# Reshaping a minibinder against a YaeQ family protein

The target was a bacterial YaeQ family protein, and its binding site consisted mainly of β-strands and adjoining loops.

Target sequence: MALKATIYKAELQIADMDRNYYQEHILTLARHPSETDERMMIRLLAFAIHASESLTFTKGLFDTDEPDLWQKDLTGAIELWIEVGQPDEKRLMKACGRSERVIVYSYSATSHIWYKQIANKLDRAKNLTVINIPADASAQLEALAQRNMQLQCTIQDGQIYLTDSVNTVLVEREDFKALR

The starting binder had 69 residues, forming two helices joined by a loop: QEEEIEEELEEILEILKEMYKIIKKMFRRLRRNNSNKLTPEEQEIFKQFHERVAEFIKLRKELKKLLKQ

In silico complex, binder last:
Amino acid sequence: MALKATIYKAELQIADMDRNYYQEHILTLARHPSETDERMMIRLLAFAIHASESLTFTKGLFDTDEPDLWQKDLTGAIELWIEVGQPDEKRLMKACGRSERVIVYSYSATSHIWYKQIANKLDRAKNLTVINIPADASAQLEALAQRNMQLQCTIQDGQIYLTDSVNTVLVEREDFKALR
Amino acid sequence: QEEEIEEELEEILEILKEMYKIIKKMFRRLRRNNSNKLTPEEQEIFKQFHERVAEFIKLRKELKKLLKQ
Repeated sequence: MALKATIYKAELQIADMDRNYYQEHILTLARHPSETDERMMIRLLAFAIHASESLTFTKGLFDTDEPDLWQKDLTGAIELWIEVGQPDEKRLMKACGRSERVIVYSYSATSHIWYKQIANKLDRAKNLTVINIPADASAQLEALAQRNMQLQCTIQDGQIYLTDSVNTVLVEREDFKALR
Repeated sequence: QEEEIEEELEEILEILKEMYKIIKKMFRRLRRNNSNKLTPEEQEIFKQFHERVAEFIKLRKELKKLLKQ
């Protein structure tokens, strides 16, 4: 890898009352030079929502053959592939062929336009979910970013907040594509 | 001793449920004001909630160690 990542650290407490998942994590986030703080914070949010003992950040933007996060079983089979952004259909269909589940977290003001253009092409993908983070929430998430973060995430009844003890971001996910 | 820890874990979860009811009301204020800034009172409530979560995690870890013996 020729490009240098900017290293962010996050102490993340998760209280997911819907899953009964209560855990603390010390995360190292390698932000690619082309990655915004906004995108990095969406990756962190996706981790908080799907956290498990085996969910990990990957090479992400440093390697086009990897997602942003994945979870593998003991045999190395990909149980969960998490993509952040607005990938094209070819990339998503390939991920769906390689993984038990694929989830896309889209964000920014153009995400509705992106999804409208791609939605019909994804109809046959039965293991794909597309979830949108509204633009005002993603902008507020970006504002929490700093090199050393202490964050708490709470989830109940599908409602998510992420706080740094002074500011709180309320995230209402939009389901663009549900599992069939 | 193990039973005492299990009972305390259950008590913490009940406290978290009750505190979250208050947090939901604060949630509505943040939406109404289109703001992500917490008042000092709200900061204290969130602090206490997350301290209880940390306590739960610590006690659960302690219980897990006892059960391995």

Every structure and outcome here came from computational prediction, with nothing measured experimentally. Each mutant was built from and compared with the reference, the best design up to that point. Replacements always refer to the binder.

## Mutant 1

Loop asparagine 36 went to glutamine, and glutamine 43 in helix 2 to arginine. Asn36 had touched target Gln140 and paired backbones with Thr168; Gln43 had grazed target Ser165 and Val166.

Predicted affinity was lower. Gln36 kept the old contacts, but binder Leu38 and His50 lost target Thr168 and Tyr161, respectively, suggesting a disturbed fit nearby.

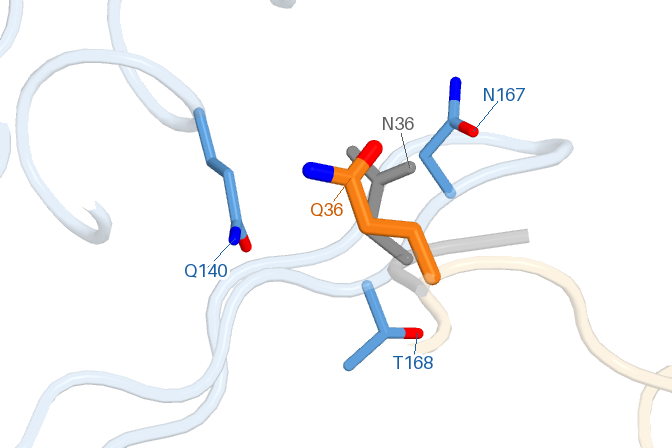
Asparagine 36 (gray) to glutamine (orange), with target Gln140, Asn167 and Thr168 (blue). The close-ups each come from a single predicted structure, whose polar contacts are dashed; the text counts only contacts that most of the models share.

## Mutant 2

Leucine 13 changed to alanine, valine 53 to tyrosine and arginine 60 to lysine. Leu13 and Arg60, on separate helices, had contacted target Tyr22; Val53 had rested against target Gln13 and Ala15.

The modelled interaction was about as strong. In a shifted pose, Tyr53 hydrogen-bonded to the target backbone at Asp16 and Tyr21, and Lys60 to target Asn20. Packing lost at binder positions 13, 20 and 30 may have offset these gains.

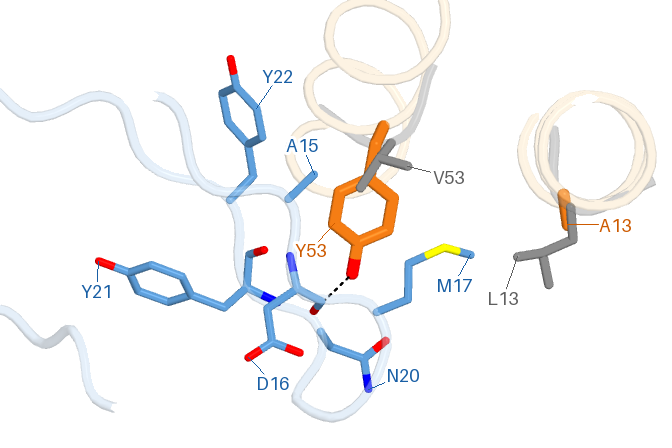
Valine 53 to tyrosine and leucine 13 to alanine near target Ala15 and Tyr22, with the old binder overlaid on the new pose.

## Mutant 3

Phenylalanine 27 in helix 1, which covered target Tyr161 and Leu170, went to glutamine, alongside asparagine 36 to aspartate and glutamine 43 to methionine.

Predicted affinity fell sharply. Gln27 hydrogen-bonded to target Tyr161 and Met43 reached target Val166, but the binder's loop lost both backbone hydrogen bonds to the target, a plausible cause.

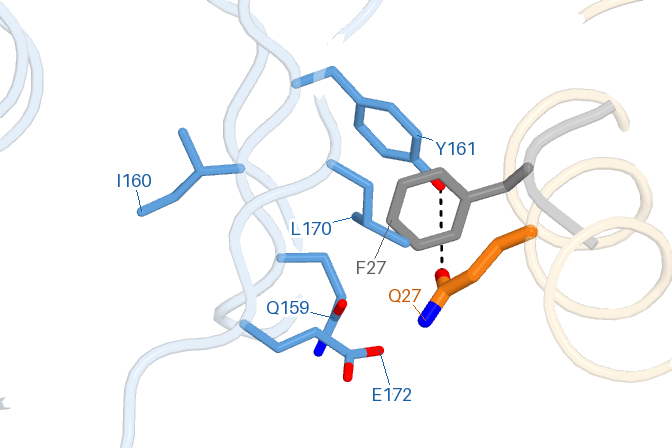
Phenylalanine 27 to glutamine, with target Tyr161 and Leu170.

## Mutant 4

Lysine 24, which brushed target Asp157, changed to phenylalanine, and phenylalanine 46, lying against target Tyr161 and Thr168, to lysine.

The modelled interaction became much weaker. Phe24 met target Gln159 and Lys46 reached target Thr163 and Asp164, but the loop's backbone bonds disappeared. Exchanging a ring for a charge at 46 may have undermined the loop.

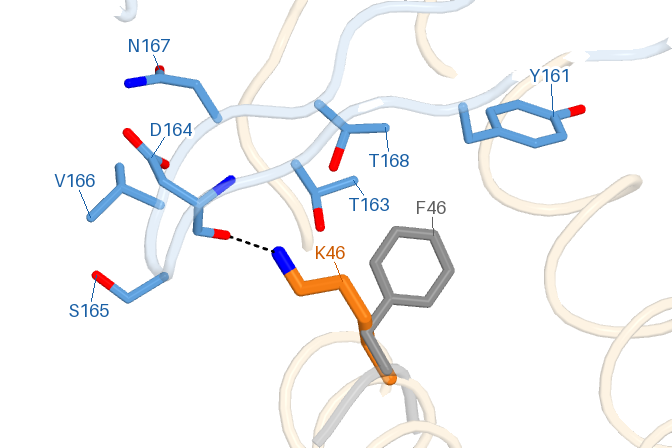
Phenylalanine 46 to lysine, with target Tyr161, Thr163 and Asp164.

## Mutant 5

The replacements were phenylalanine 27 to arginine, leucine 38 to methionine and histidine 50 to lysine. Loop residue Leu38 had paired backbones with target Val166; His50, in helix 2, had hydrogen-bonded to target Gln13 and Tyr161.

Predicted affinity was far lower. The binder could not be placed reliably, leaving no contacts to explain why.

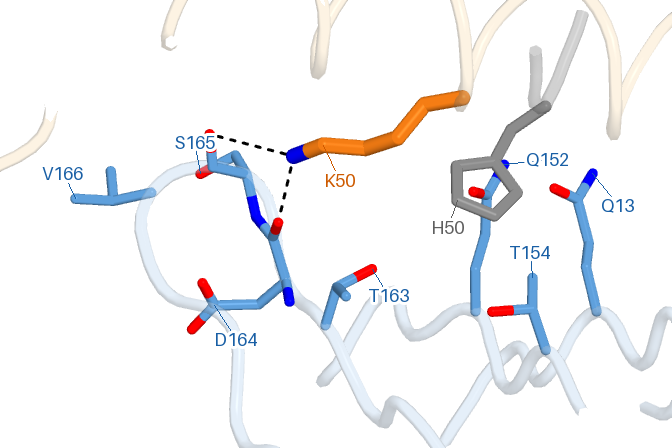
Histidine 50 to lysine, with target Gln13 and Gln152.

## Mutant 6

Tyrosine 20 went to tryptophan, leucine 38 to methionine and histidine 50 to arginine. Tyr20, in helix 1, had lain across target Met17, Thr154 and Gln156.

The modelled interaction grew stronger, making this the reference. Trp20 kept those partners, added target Tyr161 and hydrogen-bonded to Gln156. Met38 reached target Thr163, while Arg50 retained a backbone bond to target Gln13. The larger indole plausibly covered the strands better, though no replacement was tested alone.

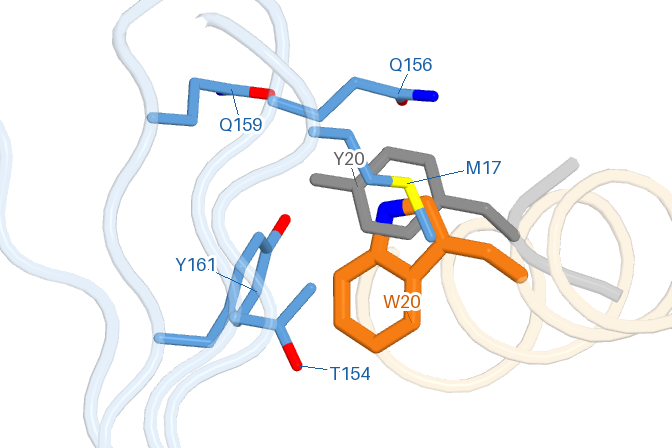
Tyrosine 20 to tryptophan, with target Met17, Thr154, Gln156 and Tyr161.

## Mutant 7

Arginine 50, which leaned on target Gln152, changed to aspartate, and lysine 64, outside the interface, to phenylalanine.

Predicted affinity dropped. Asp50 hydrogen-bonded to target Gln13 but lost Gln152, perhaps being too short to cover it.

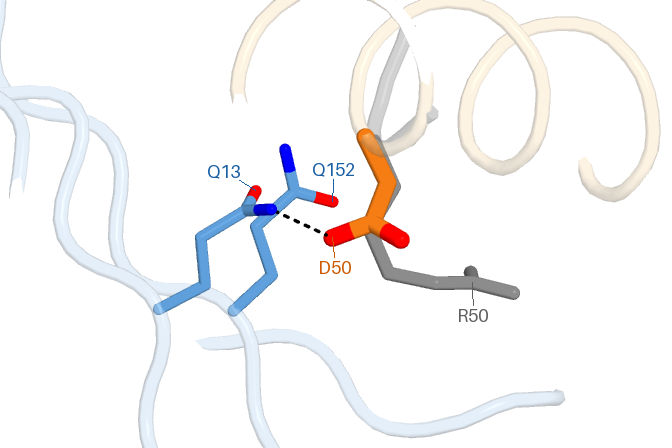
Arginine 50 to aspartate, with target Gln13 and Gln152.

## Mutant 8

Leucine 30, which skimmed target Thr168, went to isoleucine, and arginine 50 back to histidine.

The modelled interaction weakened, although His50 contacted target Gln13 and Gln152 and Ile30 still skimmed target Thr168. The contacts gave no clear explanation; arginine may have suited position 50 better, or β-branched isoleucine may have strained helix 1.

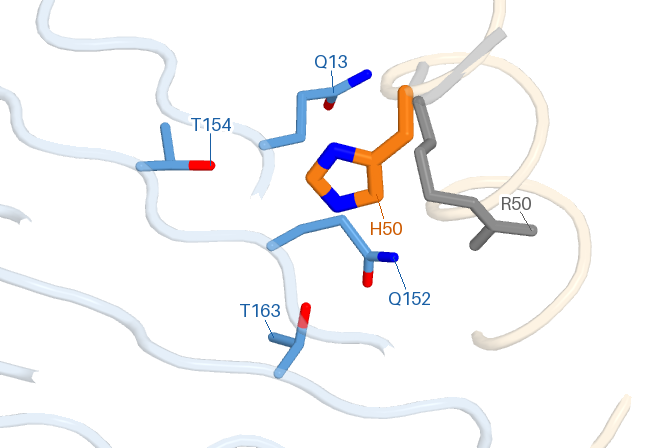
Arginine 50 to histidine, with target Gln13 and Gln152.

## Mutant 9

Asparagine 36 changed to alanine, methionine 38 to tryptophan and phenylalanine 46 to leucine. The two loop residues had held target Gln140, Thr163, Val166 and Thr168; Phe46 had touched target Gln152 and Thr163.

Predicted affinity was much lower. Trp38 stayed on target Val166, but Ala36 and Leu46 made no lasting contact, probably removing two supports at once.

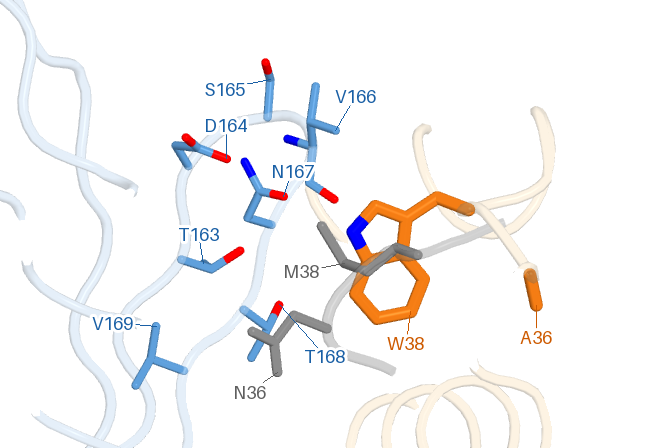
Methionine 38 to tryptophan and asparagine 36 to alanine, with target Thr163, Val166 and Thr168.

## Mutant 10

Phenylalanine 27, then against target Tyr161 and Thr168, went to glutamine, and isoleucine 57, against target Tyr22, Gln23 and Glu24, to leucine.

Predicted affinity held steady. Leu57 kept the same partners, and Gln27 hydrogen-bonded to target Gln159 and Tyr161, possibly compensating for the ring. This hinted that mutant 3 had suffered from its other replacements, although its reference differed.

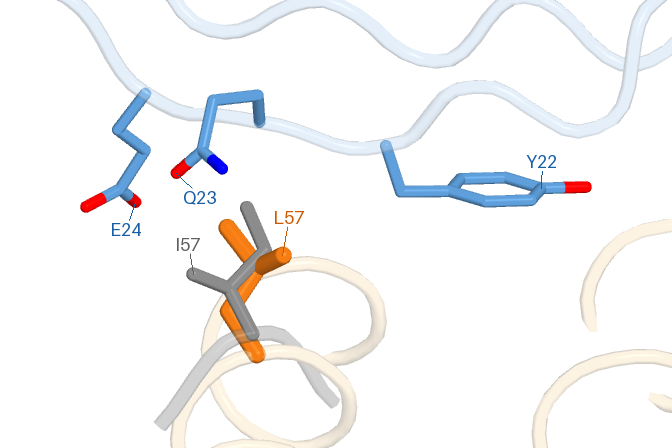
Isoleucine 57 to leucine, with target Tyr22, Gln23 and Glu24.

## Mutant 11

Loop lysine 37, touching target Val166, changed to arginine, and phenylalanine 49 in helix 2, touching target Ala15 and Met17, to tyrosine.

Predicted affinity rose, and this mutant became the reference. Arg37 stayed against target Val166, while Tyr49 hydrogen-bonded to target Thr154. Giving that threonine a hydroxyl partner plausibly helped, though arginine may have contributed.

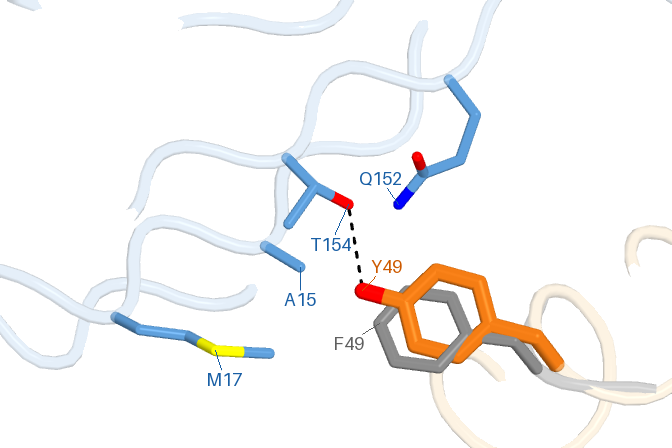
Phenylalanine 49 to tyrosine, with target Ala15, Met17 and Thr154.

## Mutant 12

Leucine 13, beside target Tyr22, went to glycine, and glutamate 42, with no target partner, to glutamine.

The modelled interaction was essentially unchanged. Neither new residue contacted the target, suggesting that Leu13's packing was dispensable.

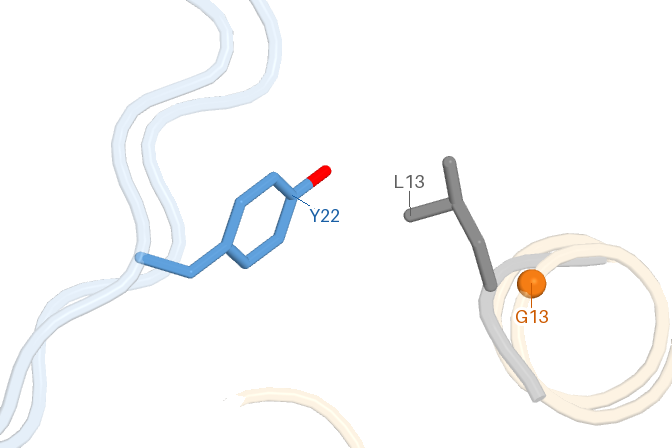
Leucine 13 to glycine, with target Tyr22.

## Mutant 13

Arginine 37, on target Val166, changed to leucine, and valine 53, on target Gln13 and Ala15, to serine.

A far weaker modelled interaction followed. Leu37 kept its partner, but Ser53 lost target Ala15, and binder Lys24 lost target Gln156 and Tyr161. Small, polar serine probably covered the alanine's methyl group poorly, though its effect was not isolated.

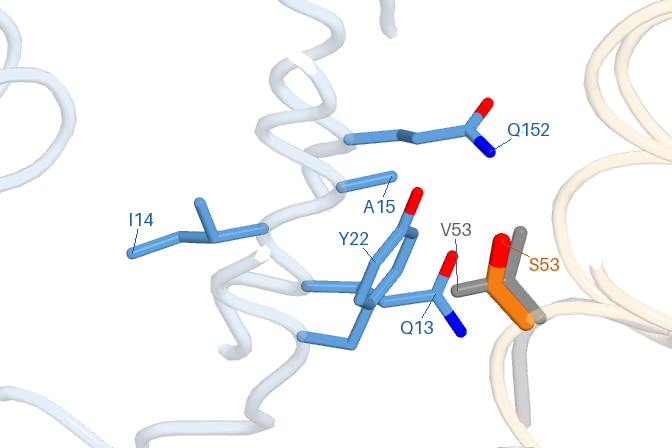
Valine 53 to serine, with target Gln13 and Ala15.

## Mutant 14

Arginine 28 went to glutamate, arginine 32 to alanine and phenylalanine 56 to histidine. Only Phe56 had a steady partner, target Tyr22.

Predicted affinity stayed level. His56 still lay against that tyrosine, so a smaller, more polar ring apparently sufficed; Glu28 merely grazed target Tyr161.

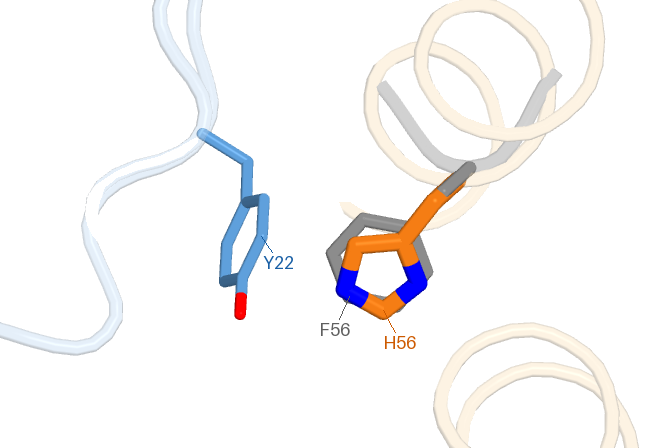
Phenylalanine 56 to histidine, with target Tyr22.

## Mutant 15

Asparagine 36, hydrogen-bonded to target Gln140 and Thr168, changed to leucine, and arginine 37, against target Val166, to isoleucine.

The modelled interaction got weaker. Leu36 touched target Gln140 but made neither bond, and Ile37 scarcely reached the target. Hydrophobic side chains seemed ill suited to this stretch of loop.

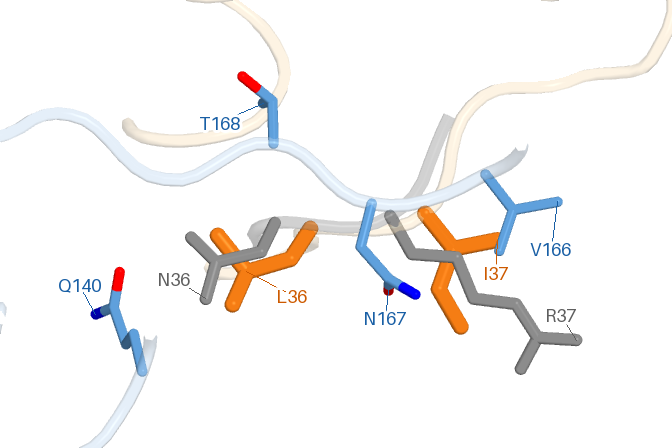
Asparagine 36 to leucine and arginine 37 to isoleucine, with target Gln140, Val166 and Thr168.

## Mutant 16

Lysine 25 went to arginine and glutamate 42 to glutamine, both at helical positions without steady target contact.

Predicted affinity was similar, presumably because both conservative replacements remained outside the interface.

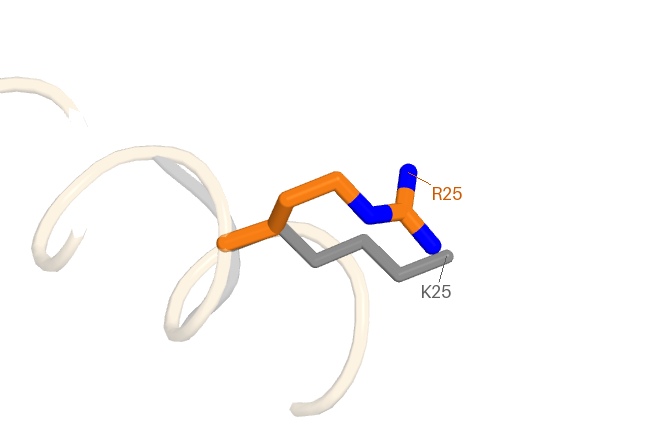
Lysine 25 to arginine, with no target residue close enough to draw.

## Mutant 17

Glutamate 3 changed to proline, glutamate 8 to lysine and phenylalanine 56 to histidine. The glutamates had sat off the interface in helix 1, and Phe56 against target Tyr22.

The modelled interaction weakened greatly. His56 kept its partner, but helix 1's contacts rearranged, with Trp20 losing target Thr154. Since mutant 14 tolerated His56, the proline or the charge reversal probably acted indirectly through that helix.

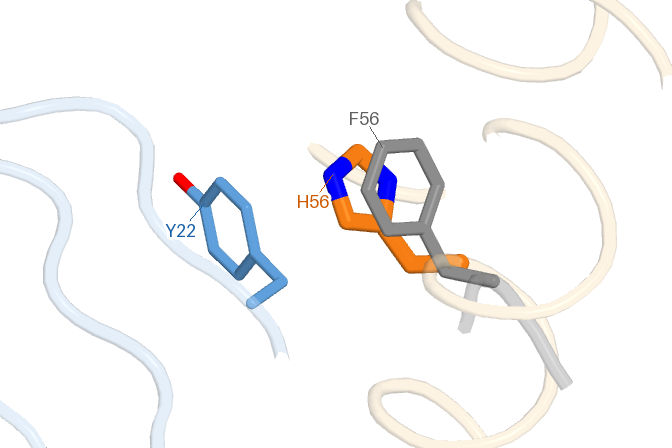
Phenylalanine 56 to histidine, beside target Tyr22.

## Mutant 18

Lysine 24, which contacted target Gln156 and Tyr161, went to asparagine, and arginine 37, on target Val166, to threonine.

Predicted affinity hardly moved. Asn24 only brushed the old partners, while Thr37 hydrogen-bonded to target Asn167, perhaps balancing the loss.

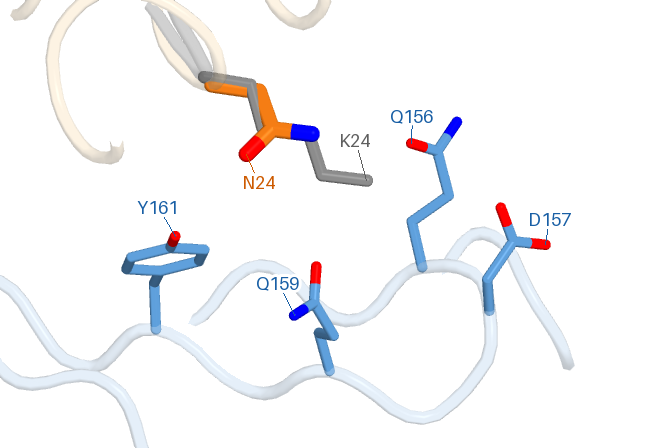
Lysine 24 to asparagine, with target Gln156 and Tyr161.

## What the target wants from a binder

Mutant 11 was the best design, with far higher predicted affinity than the start. It carried Trp20, Met38 and Arg50 from mutant 6, plus Arg37 and Tyr49.

Final sequence: QEEEIEEELEEILEILKEMWKIIKKMFRRLRRNNSNRMTPEEQEIFKQYRERVAEFIKLRKELKKLLKQ

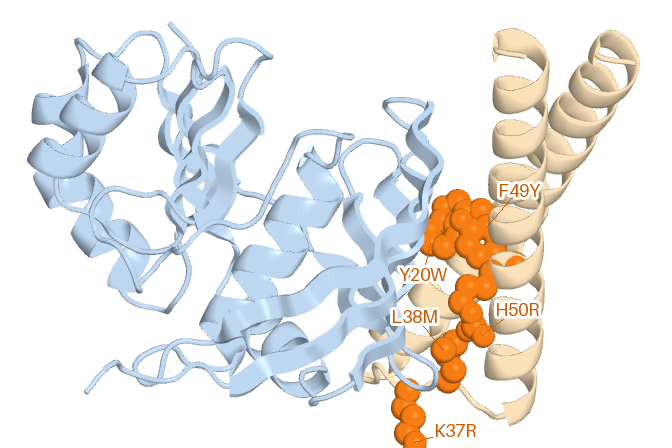
The final complex, with the target pale blue, the binder pale orange and side chains differing from the start as orange spheres.

Over the target's strands, the predictions favored large side chains combining packing with hydrogen bonding: Trp20 against target Met17, Gln156 and Tyr161, Tyr49 at target Thr154, and Arg50 at target Gln13 and Gln152. They also favored aromatic Phe46 and hydrophobic cover for target Ala15 from position 53. All these preferences were inferred from combined replacements.

In the binder's loop, the predictions favored Asn36 and Met38 pairing backbones with target Thr168 and Val166, with a polar or positively charged residue between them. Binder positions 13, 24, 27, 56 and 57 tolerated change in some combinations. The changes to avoid were those accompanying lower predicted affinity: broken loop hydrogen bonds, lysine or leucine at 46, aspartate or lysine at 50, serine at 53, and proline with a charge reversal early in helix 1.